# Editing a nanobody against a bacterial GAF domain-containing protein

A phenylalanine on a strand, flanked by loops bearing both charged and greasy side chains, was the landmark of our site. The target was a bacterial GAF domain-containing protein, and the binder was a nanobody of 113 residues.

Here is the target sequence: MGEKNDIKSINEDIARRFSSIADKLKQASNIVDLLETLLDEVENKFHVPFVWFSFIEDEKNAPIIRNIASSDKLKIRLNLISRTSLEKLVLGEPKPVLINKTLKPYYKLFPERKKYFVKSMAIVPLQIKNEIIGSWNNGDVSAERYSPDMDTYFLQKCAQLISMRLAEFTASSG

And here is the starting nanobody: QVQLQESGGGLVQAGGSLRLSCAASGNLGSDNAMGWYRQAPGKEREFVAAINSGGNTYYADSVKGRFTISRDNAKNTVYLQMNSLKPEDTAVYYCASIWHDYWGQGTQVTVSS

Computed backbone of the complex, before any changes:
Amino acid sequence: MGEKNDIKSINEDIARRFSSIADKLKQASNIVDLLETLLDEVENKFHVPFVWFSFIEDEKNAPIIRNIASSDKLKIRLNLISRTSLEKLVLGEPKPVLINKTLKPYYKLFPERKKYFVKSMAIVPLQIKNEIIGSWNNGDVSAERYSPDMDTYFLQKCAQLISMRLAEFTASSG
Amino acid sequence: QVQLQESGGGLVQAGGSLRLSCAASGNLGSDNAMGWYRQAPGKEREFVAAINSGGNTYYADSVKGRFTISRDNAKNTVYLQMNSLKPEDTAVYYCASIWHDYWGQGTQVTVSS
Repeated sequence: MGEKNDIKSINEDIARRFSSIADKLKQASNIVDLLETLLDEVENKFHVPFVWFSFIEDEKNAPIIRNIASSDKLKIRLNLISRTSLEKLVLGEPKPVLINKTLKPYYKLFPERKKYFVKSMAIVPLQIKNEIIGSWNNGDVSAERYSPDMDTYFLQKCAQLISMRLAEFTASSG
Repeated sequence: QVQLQESGGGLVQAGGSLRLSCAASGNLGSDNAMGWYRQAPGKEREFVAAINSGGNTYYADSVKGRFTISRDNAKNTVYLQMNSLKPEDTAVYYCASIWHDYWGQGTQVTVSS
């Protein structure tokens, strides 16, 4: 009896939290504000223990990498990765990859000391002009948070918004 | 530089309790997320518990309900309250920052049956 009402209430709360995150990402004023806002919202509203970024180390990403390096909060959560490595891990596709076993191949996405205590991950590719430029990475100490068969709709929607905002900020700076 | 110093380890019987402390000397910076890890002989180091800058706590499944991580920012100290201890909890326990590369030297916890 209460389980049916609980499921409806849970779904409405999740949608509300995603709508709130989207509104805040739309209001971000620069790359640092965008990514710090994402970190804070995901960690505090969805209680995700580990949130970090991997960006392809090349010249077109230099503005993004430079801005991340200027933030004390973001710079320690930055992983630089080759295009070949990242594309292999996400199979060259811009959709989220959810992993909860056989994580060792994905350790290339991690700052070194983090790779030994996550049990599930969501790797969310970011795109500019139909080219993958990096990933927004989420990790949990539970194998149950990110199962490969879970729906990725909200992760995809957030990634599209983040990618659009990154494109806007890099076009305006240069 | 930041130094992390664990204390509170020792020998305890199964079912007992210990409280570990991790005192930080120096400034942990703006992202002061901290964690506890442990390593038993012949095993890889594993995650035990973490507390992020916002005060959210996370636990390995093996310790949920028995261990509690907490922080006293005024004392620059992180704690691990370990209750209902089991022989399987025997390990060297390390305190570490989550996002920086600061580690303590470790403190031995031995749980006898």

Every structure and effect I describe came from computational prediction of the interface, and none was measured. Residues are numbered sequentially along each chain, not by an antibody scheme.

At the outset, the binder's Ile98 and Trp99, in CDR3, both rested on that landmark, target Phe50. In CDR1, Asp31 formed a salt bridge with target Arg77. In CDR2, Tyr58 lay along the target loop from His47 to Pro49, while framework residues Tyr37 and Phe47 met target Phe117.

1. The sequence containing Asp31Ser was predicted to bind more loosely than the starting design, our current lead. Aspartate had paired with target Arg77 and leaned on Ile76, whereas serine met only target Lys73. Losing the charge pair was the likely cost.

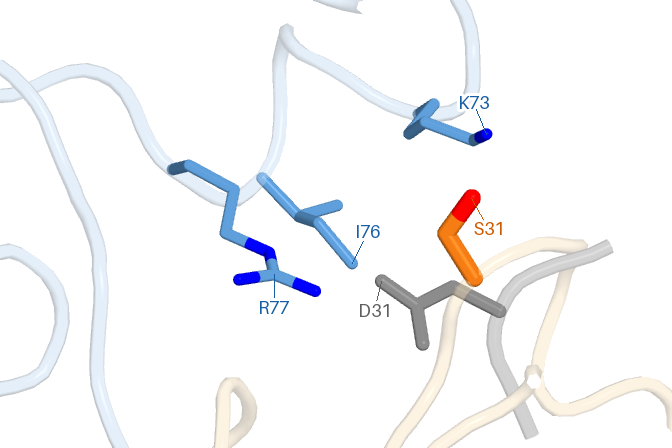
Asp31Ser is shown with target Lys73, Ile76 and Arg77, with the old side chain in gray, the new one in orange and target residues in blue. These views use one predicted model apiece and draw its polar contacts as dashes; the description keeps to bonds found in a majority of the models.

2. In silico, the Ser30Val variant's affinity was on par with the current lead. This CDR1 serine had no stable partner, and valine reached target Asp72 and Lys73. A greasy group probably gained little against charged residues, and serine stayed.

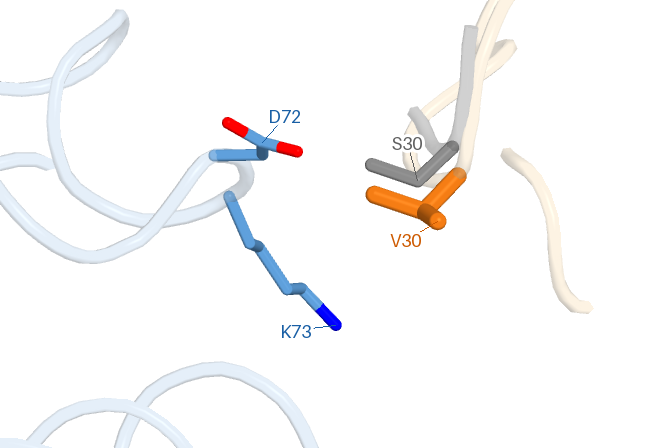
Ser30Val is shown beside target Asp72 and Lys73.

3. Against the current lead, Tyr59Phe was predicted to leave binding about the same. Either ring at this CDR2 position only grazed target Val141, suggesting that the hydroxyl contributed little. The edit was not kept.

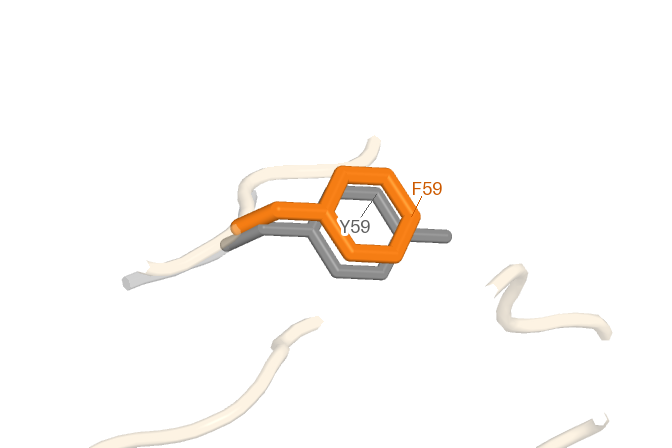
Tyr59Phe is shown with no target residue near enough to draw.

4. The Tyr58Leu variant performed far worse than the current lead in the prediction. Tyrosine had covered target His47, Val48 and Pro49; with leucine, the complex could not be modelled reliably. That loop may need a broad, flat ring, which a branched side chain cannot imitate.

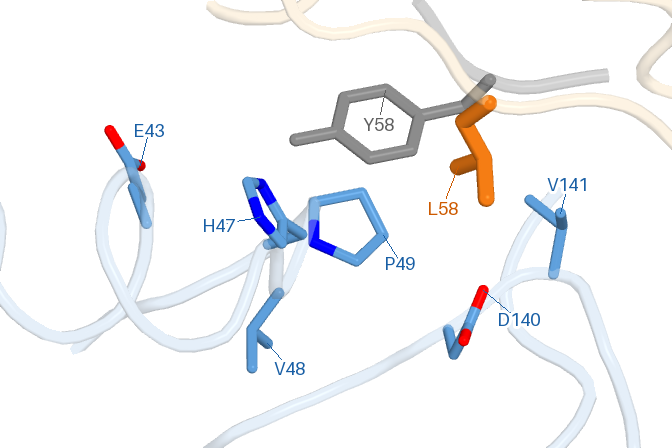
Tyr58Leu is shown with target residues including His47, Val48 and Pro49.

5. The expected effect of Asp31Val on affinity was detrimental. Valine gave up both the bridge to target Arg77 and the contact with Ile76, and found no lasting replacement. Like serine, it lacked the negative charge that seemed useful here.

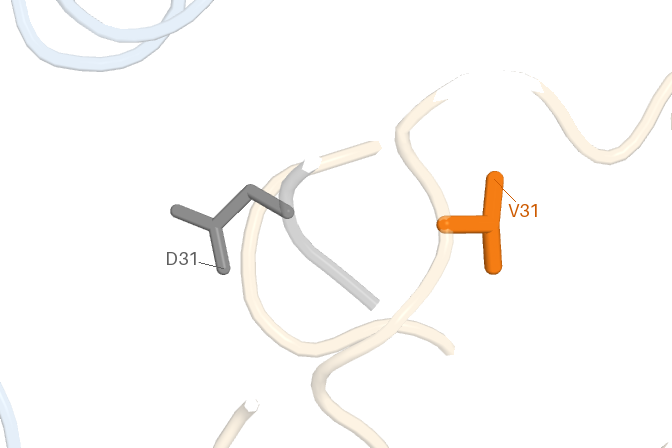
Asp31Val is shown with the old binder laid onto the new pose and no target residue near enough to draw.

6. The sequence containing Ile98Asp was predicted to bind far more loosely. Isoleucine had rested on target Phe50, with its backbone hydrogen-bonded to target Lys114. The variant gave no trustworthy pose, so I can only infer that a short, acidic side chain was a poor neighbour for that ring.

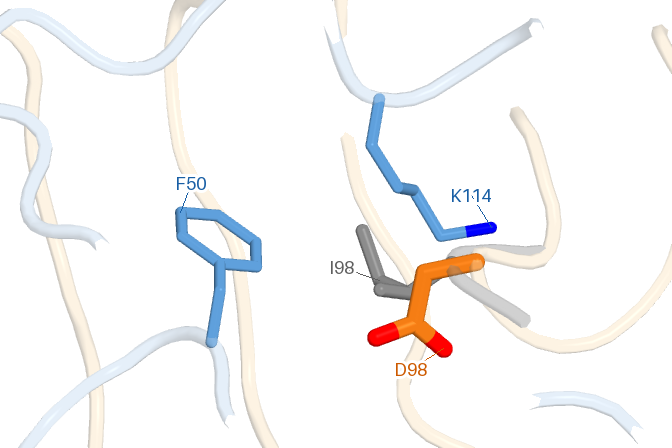
Ile98Asp is shown with target Phe50 and Lys114, with the variant laid onto the earlier design's pose.

7. With His100Trp and Asp101Glu together in CDR3, computed affinity declined relative to the current lead. Position 100 traded target Ile76 for Phe50, Lys114 and Phe117, while position 101 left target Arg113 and merely brushed Lys114. Binder Arg45 gained contact with target Phe117, but binder Ile98 lost its backbone hydrogen bond. The bulkier ring may have rearranged the interface, although the edits' effects were not separated here.

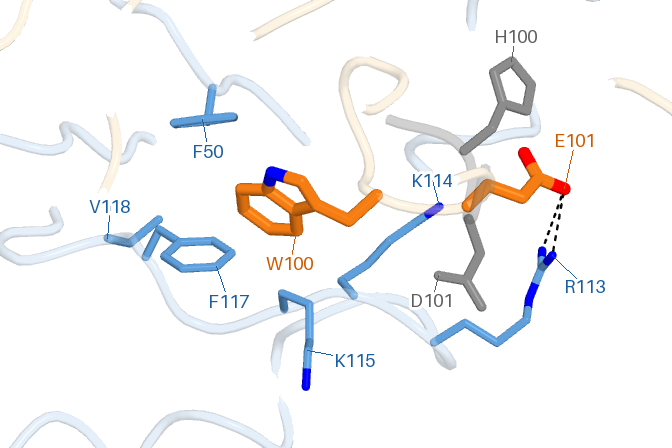
His100Trp and Asp101Glu are shown with target residues including Phe50, Arg113, Lys114 and Phe117, with the old binder laid onto the new pose.

8. Asp31Glu with His100Phe was predicted to make a poorer binder. Glutamate kept the bridge to target Arg77 and the contact with Ile76, and added Lys73. Phenylalanine sat on target Ile76 as histidine had. These contacts did not explain the decline.

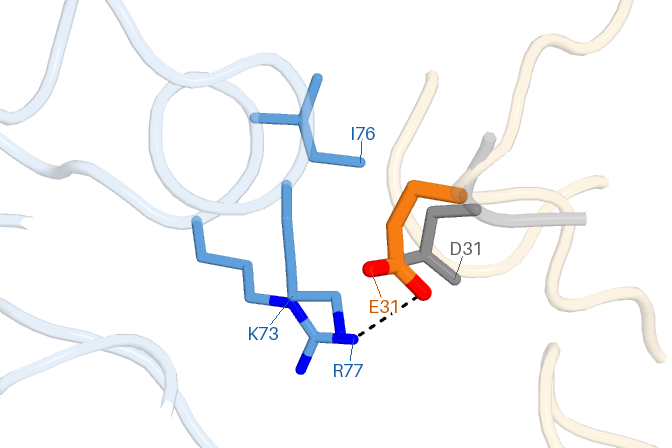
Asp31Glu is shown beside target Lys73, Ile76 and Arg77.

9. The variant with Ser30Gly and Asn56His performed better than the current lead in the prediction. In CDR2, asparagine had hydrogen-bonded to target Asn44; histidine lay against both Asn44 and His47 and hydrogen-bonded to the latter. Glycine only skimmed target Asp72, Lys73 and Ile76, and binder Asp31 came near the like charge of target Glu43. Histidine's combination of ring and polar atoms plausibly helped, but neither edit was tested alone. Both were carried forward.

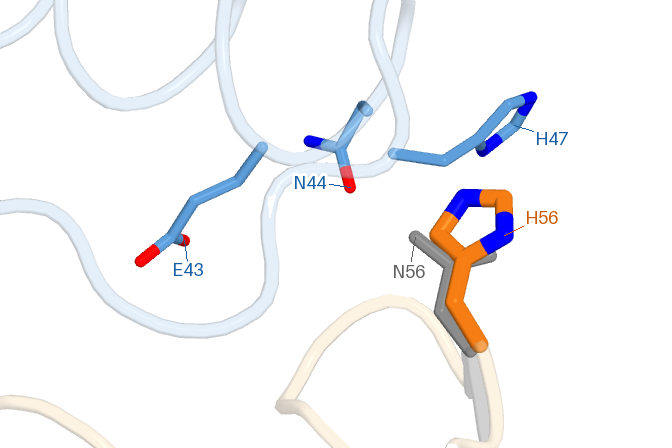
Asn56His is shown with target Glu43, Asn44 and His47.

10. The expected effect of Gly29Ser on affinity was beneficial. Glycine in CDR1 had scarcely reached target Ile76, whereas serine made a hydrogen bond to target Asp72. A small hydrogen-bond donor suits a carboxylate, which may explain the gain. This edit joined the current lead.

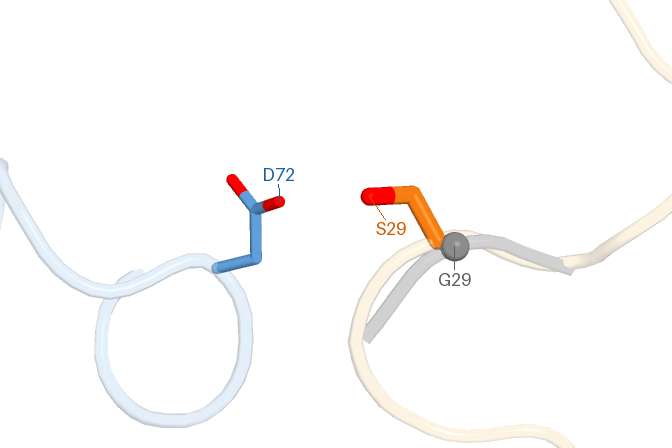
Gly29Ser is shown beside target Asp72.

11. The sequence containing Tyr59Glu was predicted to bind about as tightly as the current lead. Position 59 again only grazed target Val141. A salt bridge appeared between binder Asp101 and target Lys114 without evident net benefit, and tyrosine stayed.

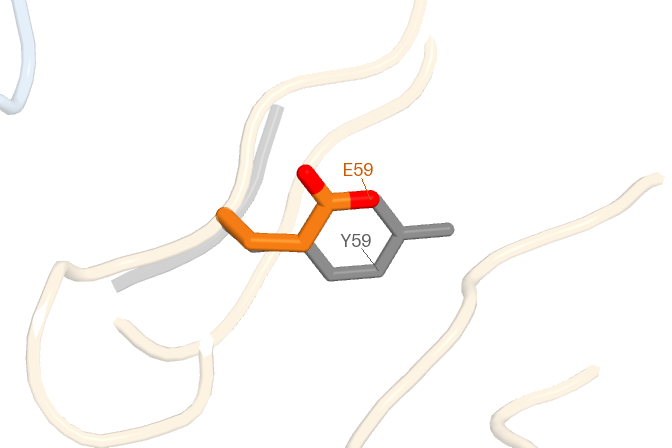
Tyr59Glu is shown with no target residue within drawing distance.

12. In silico, the affinity of the variant with Gly30Arg and Ile98Trp declined steeply. Arginine found no stable partner where glycine had skimmed the target. Tryptophan kept target Phe50 but exchanged Tyr116 for Trp52 and Val118. Meanwhile, binder Ser29 lost its hydrogen bond, and binder Asp31 lost its salt bridge along with its proximity to target Glu43. Either larger side chain might have dislodged CDR1.

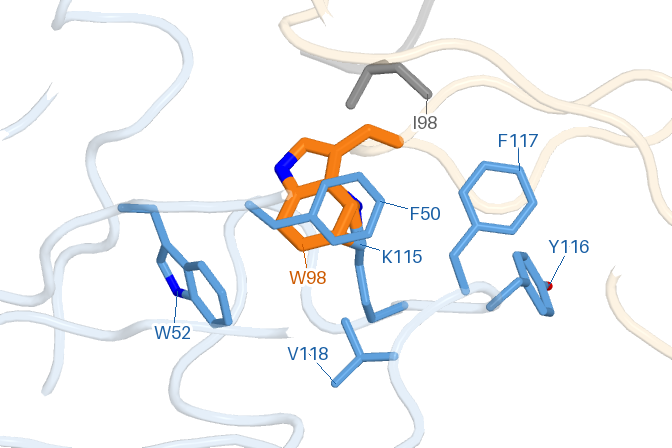
Ile98Trp is shown with target residues including Phe50, Trp52, Tyr116 and Val118.

13. Asp101His was predicted to leave binding essentially unchanged. Aspartate had sat near the like charge of target Glu112, and histidine settled against Glu112 and Lys114. Removing that apparent repulsion brought no clear reward, so the edit was dropped.

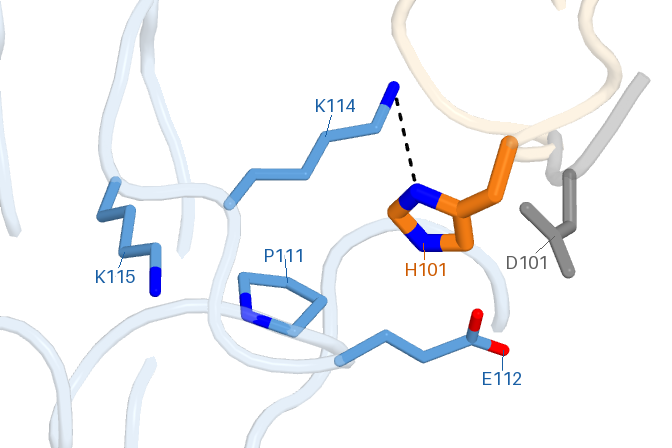
Asp101His is shown with target Pro111, Glu112, Lys114 and Lys115.

14. The Ile98Arg variant performed better than the current lead in the prediction. Isoleucine had touched target Phe50 and Tyr116. Arginine kept Phe50, formed a salt bridge with target Glu43 and hydrogen-bonded to the backbone of target Pro49. Its long hydrocarbon stem and charged tip probably served the greasy and polar parts of this patch together, despite the positive target Arg77 nearby. Elsewhere, binder Asn52 reached target Glu43, binder Tyr58 bonded to the backbone of target His47, and binder Trp99 exchanged target Val51 for Pro111. Binder Asp31 no longer sat near Glu43, though binder Ser29 lost its hydrogen bond. This variant became the current lead.

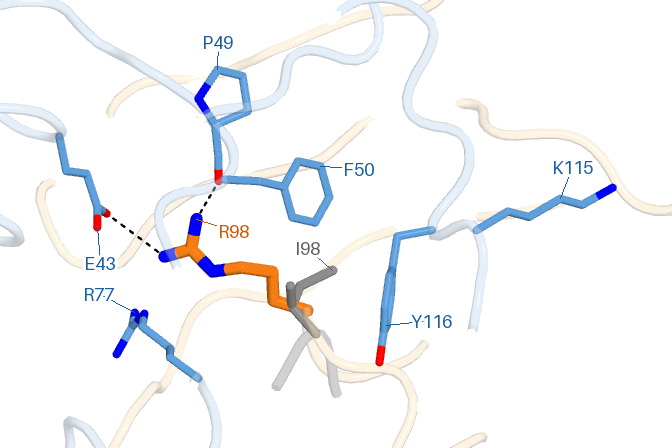
Ile98Arg is shown with target residues including Glu43, Pro49, Phe50 and Arg77.

15. The expected effect of Tyr58Met on affinity was strongly detrimental. Methionine kept target Pro49 and reached Val141, but surrendered both the packing and the backbone hydrogen bond at target His47. Binder Asn52 also lost target Glu43. As with leucine, hydrophobicity alone seemed unable to replace tyrosine's ring and hydroxyl.

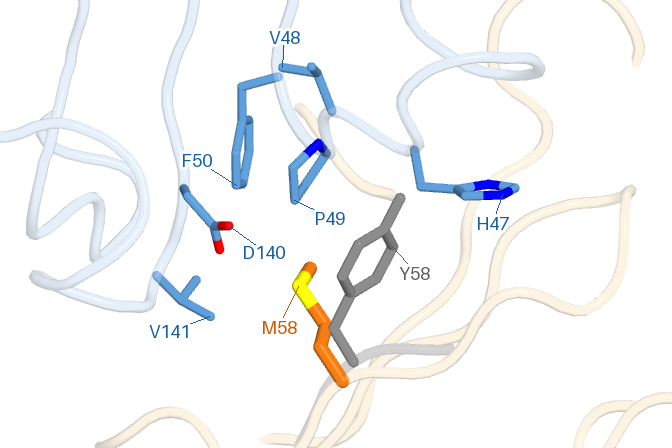
Tyr58Met is shown with target residues including His47, Pro49 and Val141.

16. The sequence containing Asp31Tyr and Arg98Lys was predicted to bind far more loosely. Tyrosine met target Ile76 in place of Arg77. Lysine held on to target Pro49 and Phe50, but not Glu43. Other contacts shifted too: binder Phe47 left target Phe117, and binder Trp99 traded target Trp52 for Val51. Losing the salt bridges probably mattered, though I cannot divide the cost between the edits.

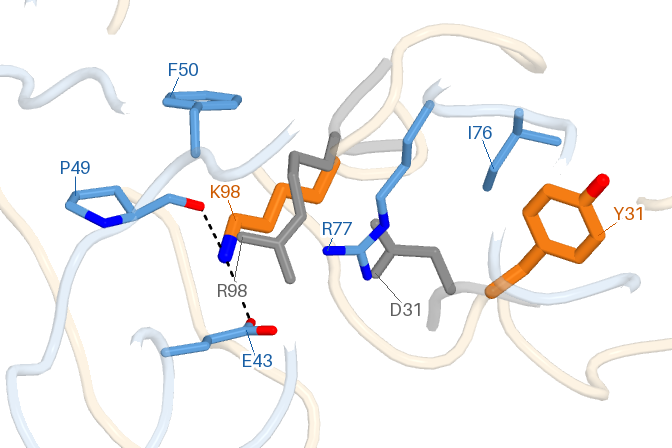
Arg98Lys and Asp31Tyr are shown with target Glu43, Pro49, Phe50, Ile76 and Arg77.

17. With Gly30Tyr and Trp99Phe, computed affinity fell far below that of the current lead. Tryptophan had nestled among target Phe50, Trp52, Ile76, Arg77, Pro111 and Tyr116, while glycine had only brushed the surface. No dependable pose emerged for the variant. The smaller ring may have underfilled that hollow, or tyrosine may have disturbed CDR1.

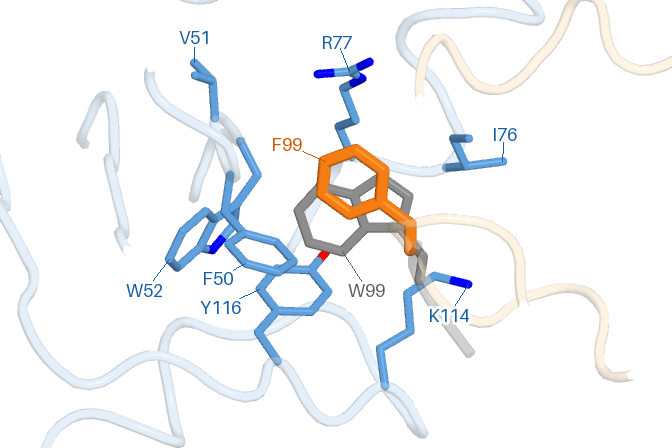
Trp99Phe is shown with target residues including Phe50, Trp52, Ile76, Arg77 and Tyr116.

18. Against the current lead, Asp101Glu was predicted to leave binding about the same. Aspartate lightly touched target Ile76 and Lys114, and glutamate only Ile76, so the extra length seemed to offer little. The edit was not kept. Its neutrality hinted that His100Trp caused the decline in variant 7, although the surrounding sequence differed.

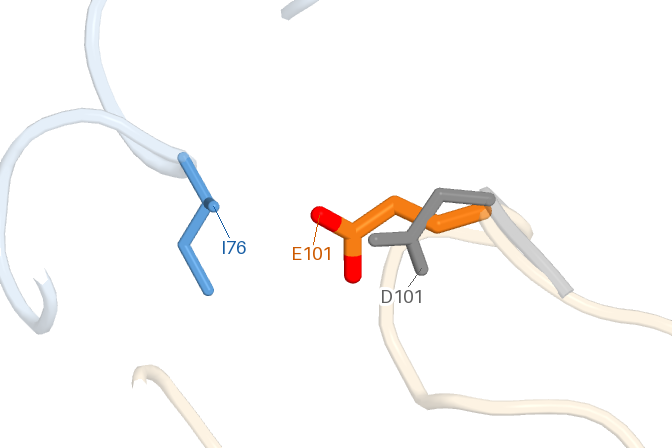
Asp101Glu is shown beside target Ile76.

The best design overall was variant 14, carrying Gly29Ser, Ser30Gly, Asn56His and Ile98Arg. Its predicted binding was far better than that of the start, and its interface was modelled with confidence.

Here is its sequence: QVQLQESGGGLVQAGGSLRLSCAASGNLSGDNAMGWYRQAPGKEREFVAAINSGGHTYYADSVKGRFTISRDNAKNTVYLQMNSLKPEDTAVYYCASRWHDYWGQGTQVTVSS

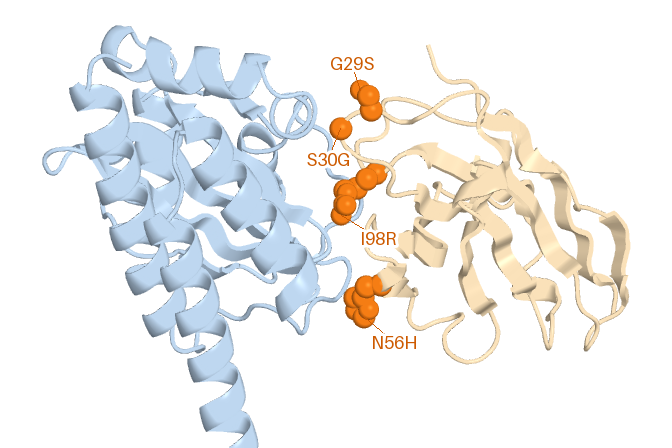
The whole final complex is shown with the target in pale blue, the binder in pale orange and the side chains that differ from the start as orange spheres.

So what did this target want? At the centre, the predictions favored Trp99 in the hollow around target Phe50 and Trp52, although it was never replaced alone. Next to it they favored Arg98, long enough to lie against Phe50 while reaching target Glu43. On the flanks, they preferred Asp31 facing target Arg77, and Tyr58 offering a ring and a hydroxyl to the target's His47 loop. Framework Tyr37, Arg45 and Phe47 covered target Phe117, but went untested.

The predictions also favored serine at binder position 29, though its hydrogen bond did not persist, and Gly30 and His56 as a pair. Binder positions 59 and 101 tolerated the single edits tried, without gain. They argued against neutral residues at 31, aliphatic side chains at 58 and aspartate at 98. Less certainly, because these came in paired edits, they also argued against tryptophan or lysine at 98, a smaller ring at 99 and larger rings at 100.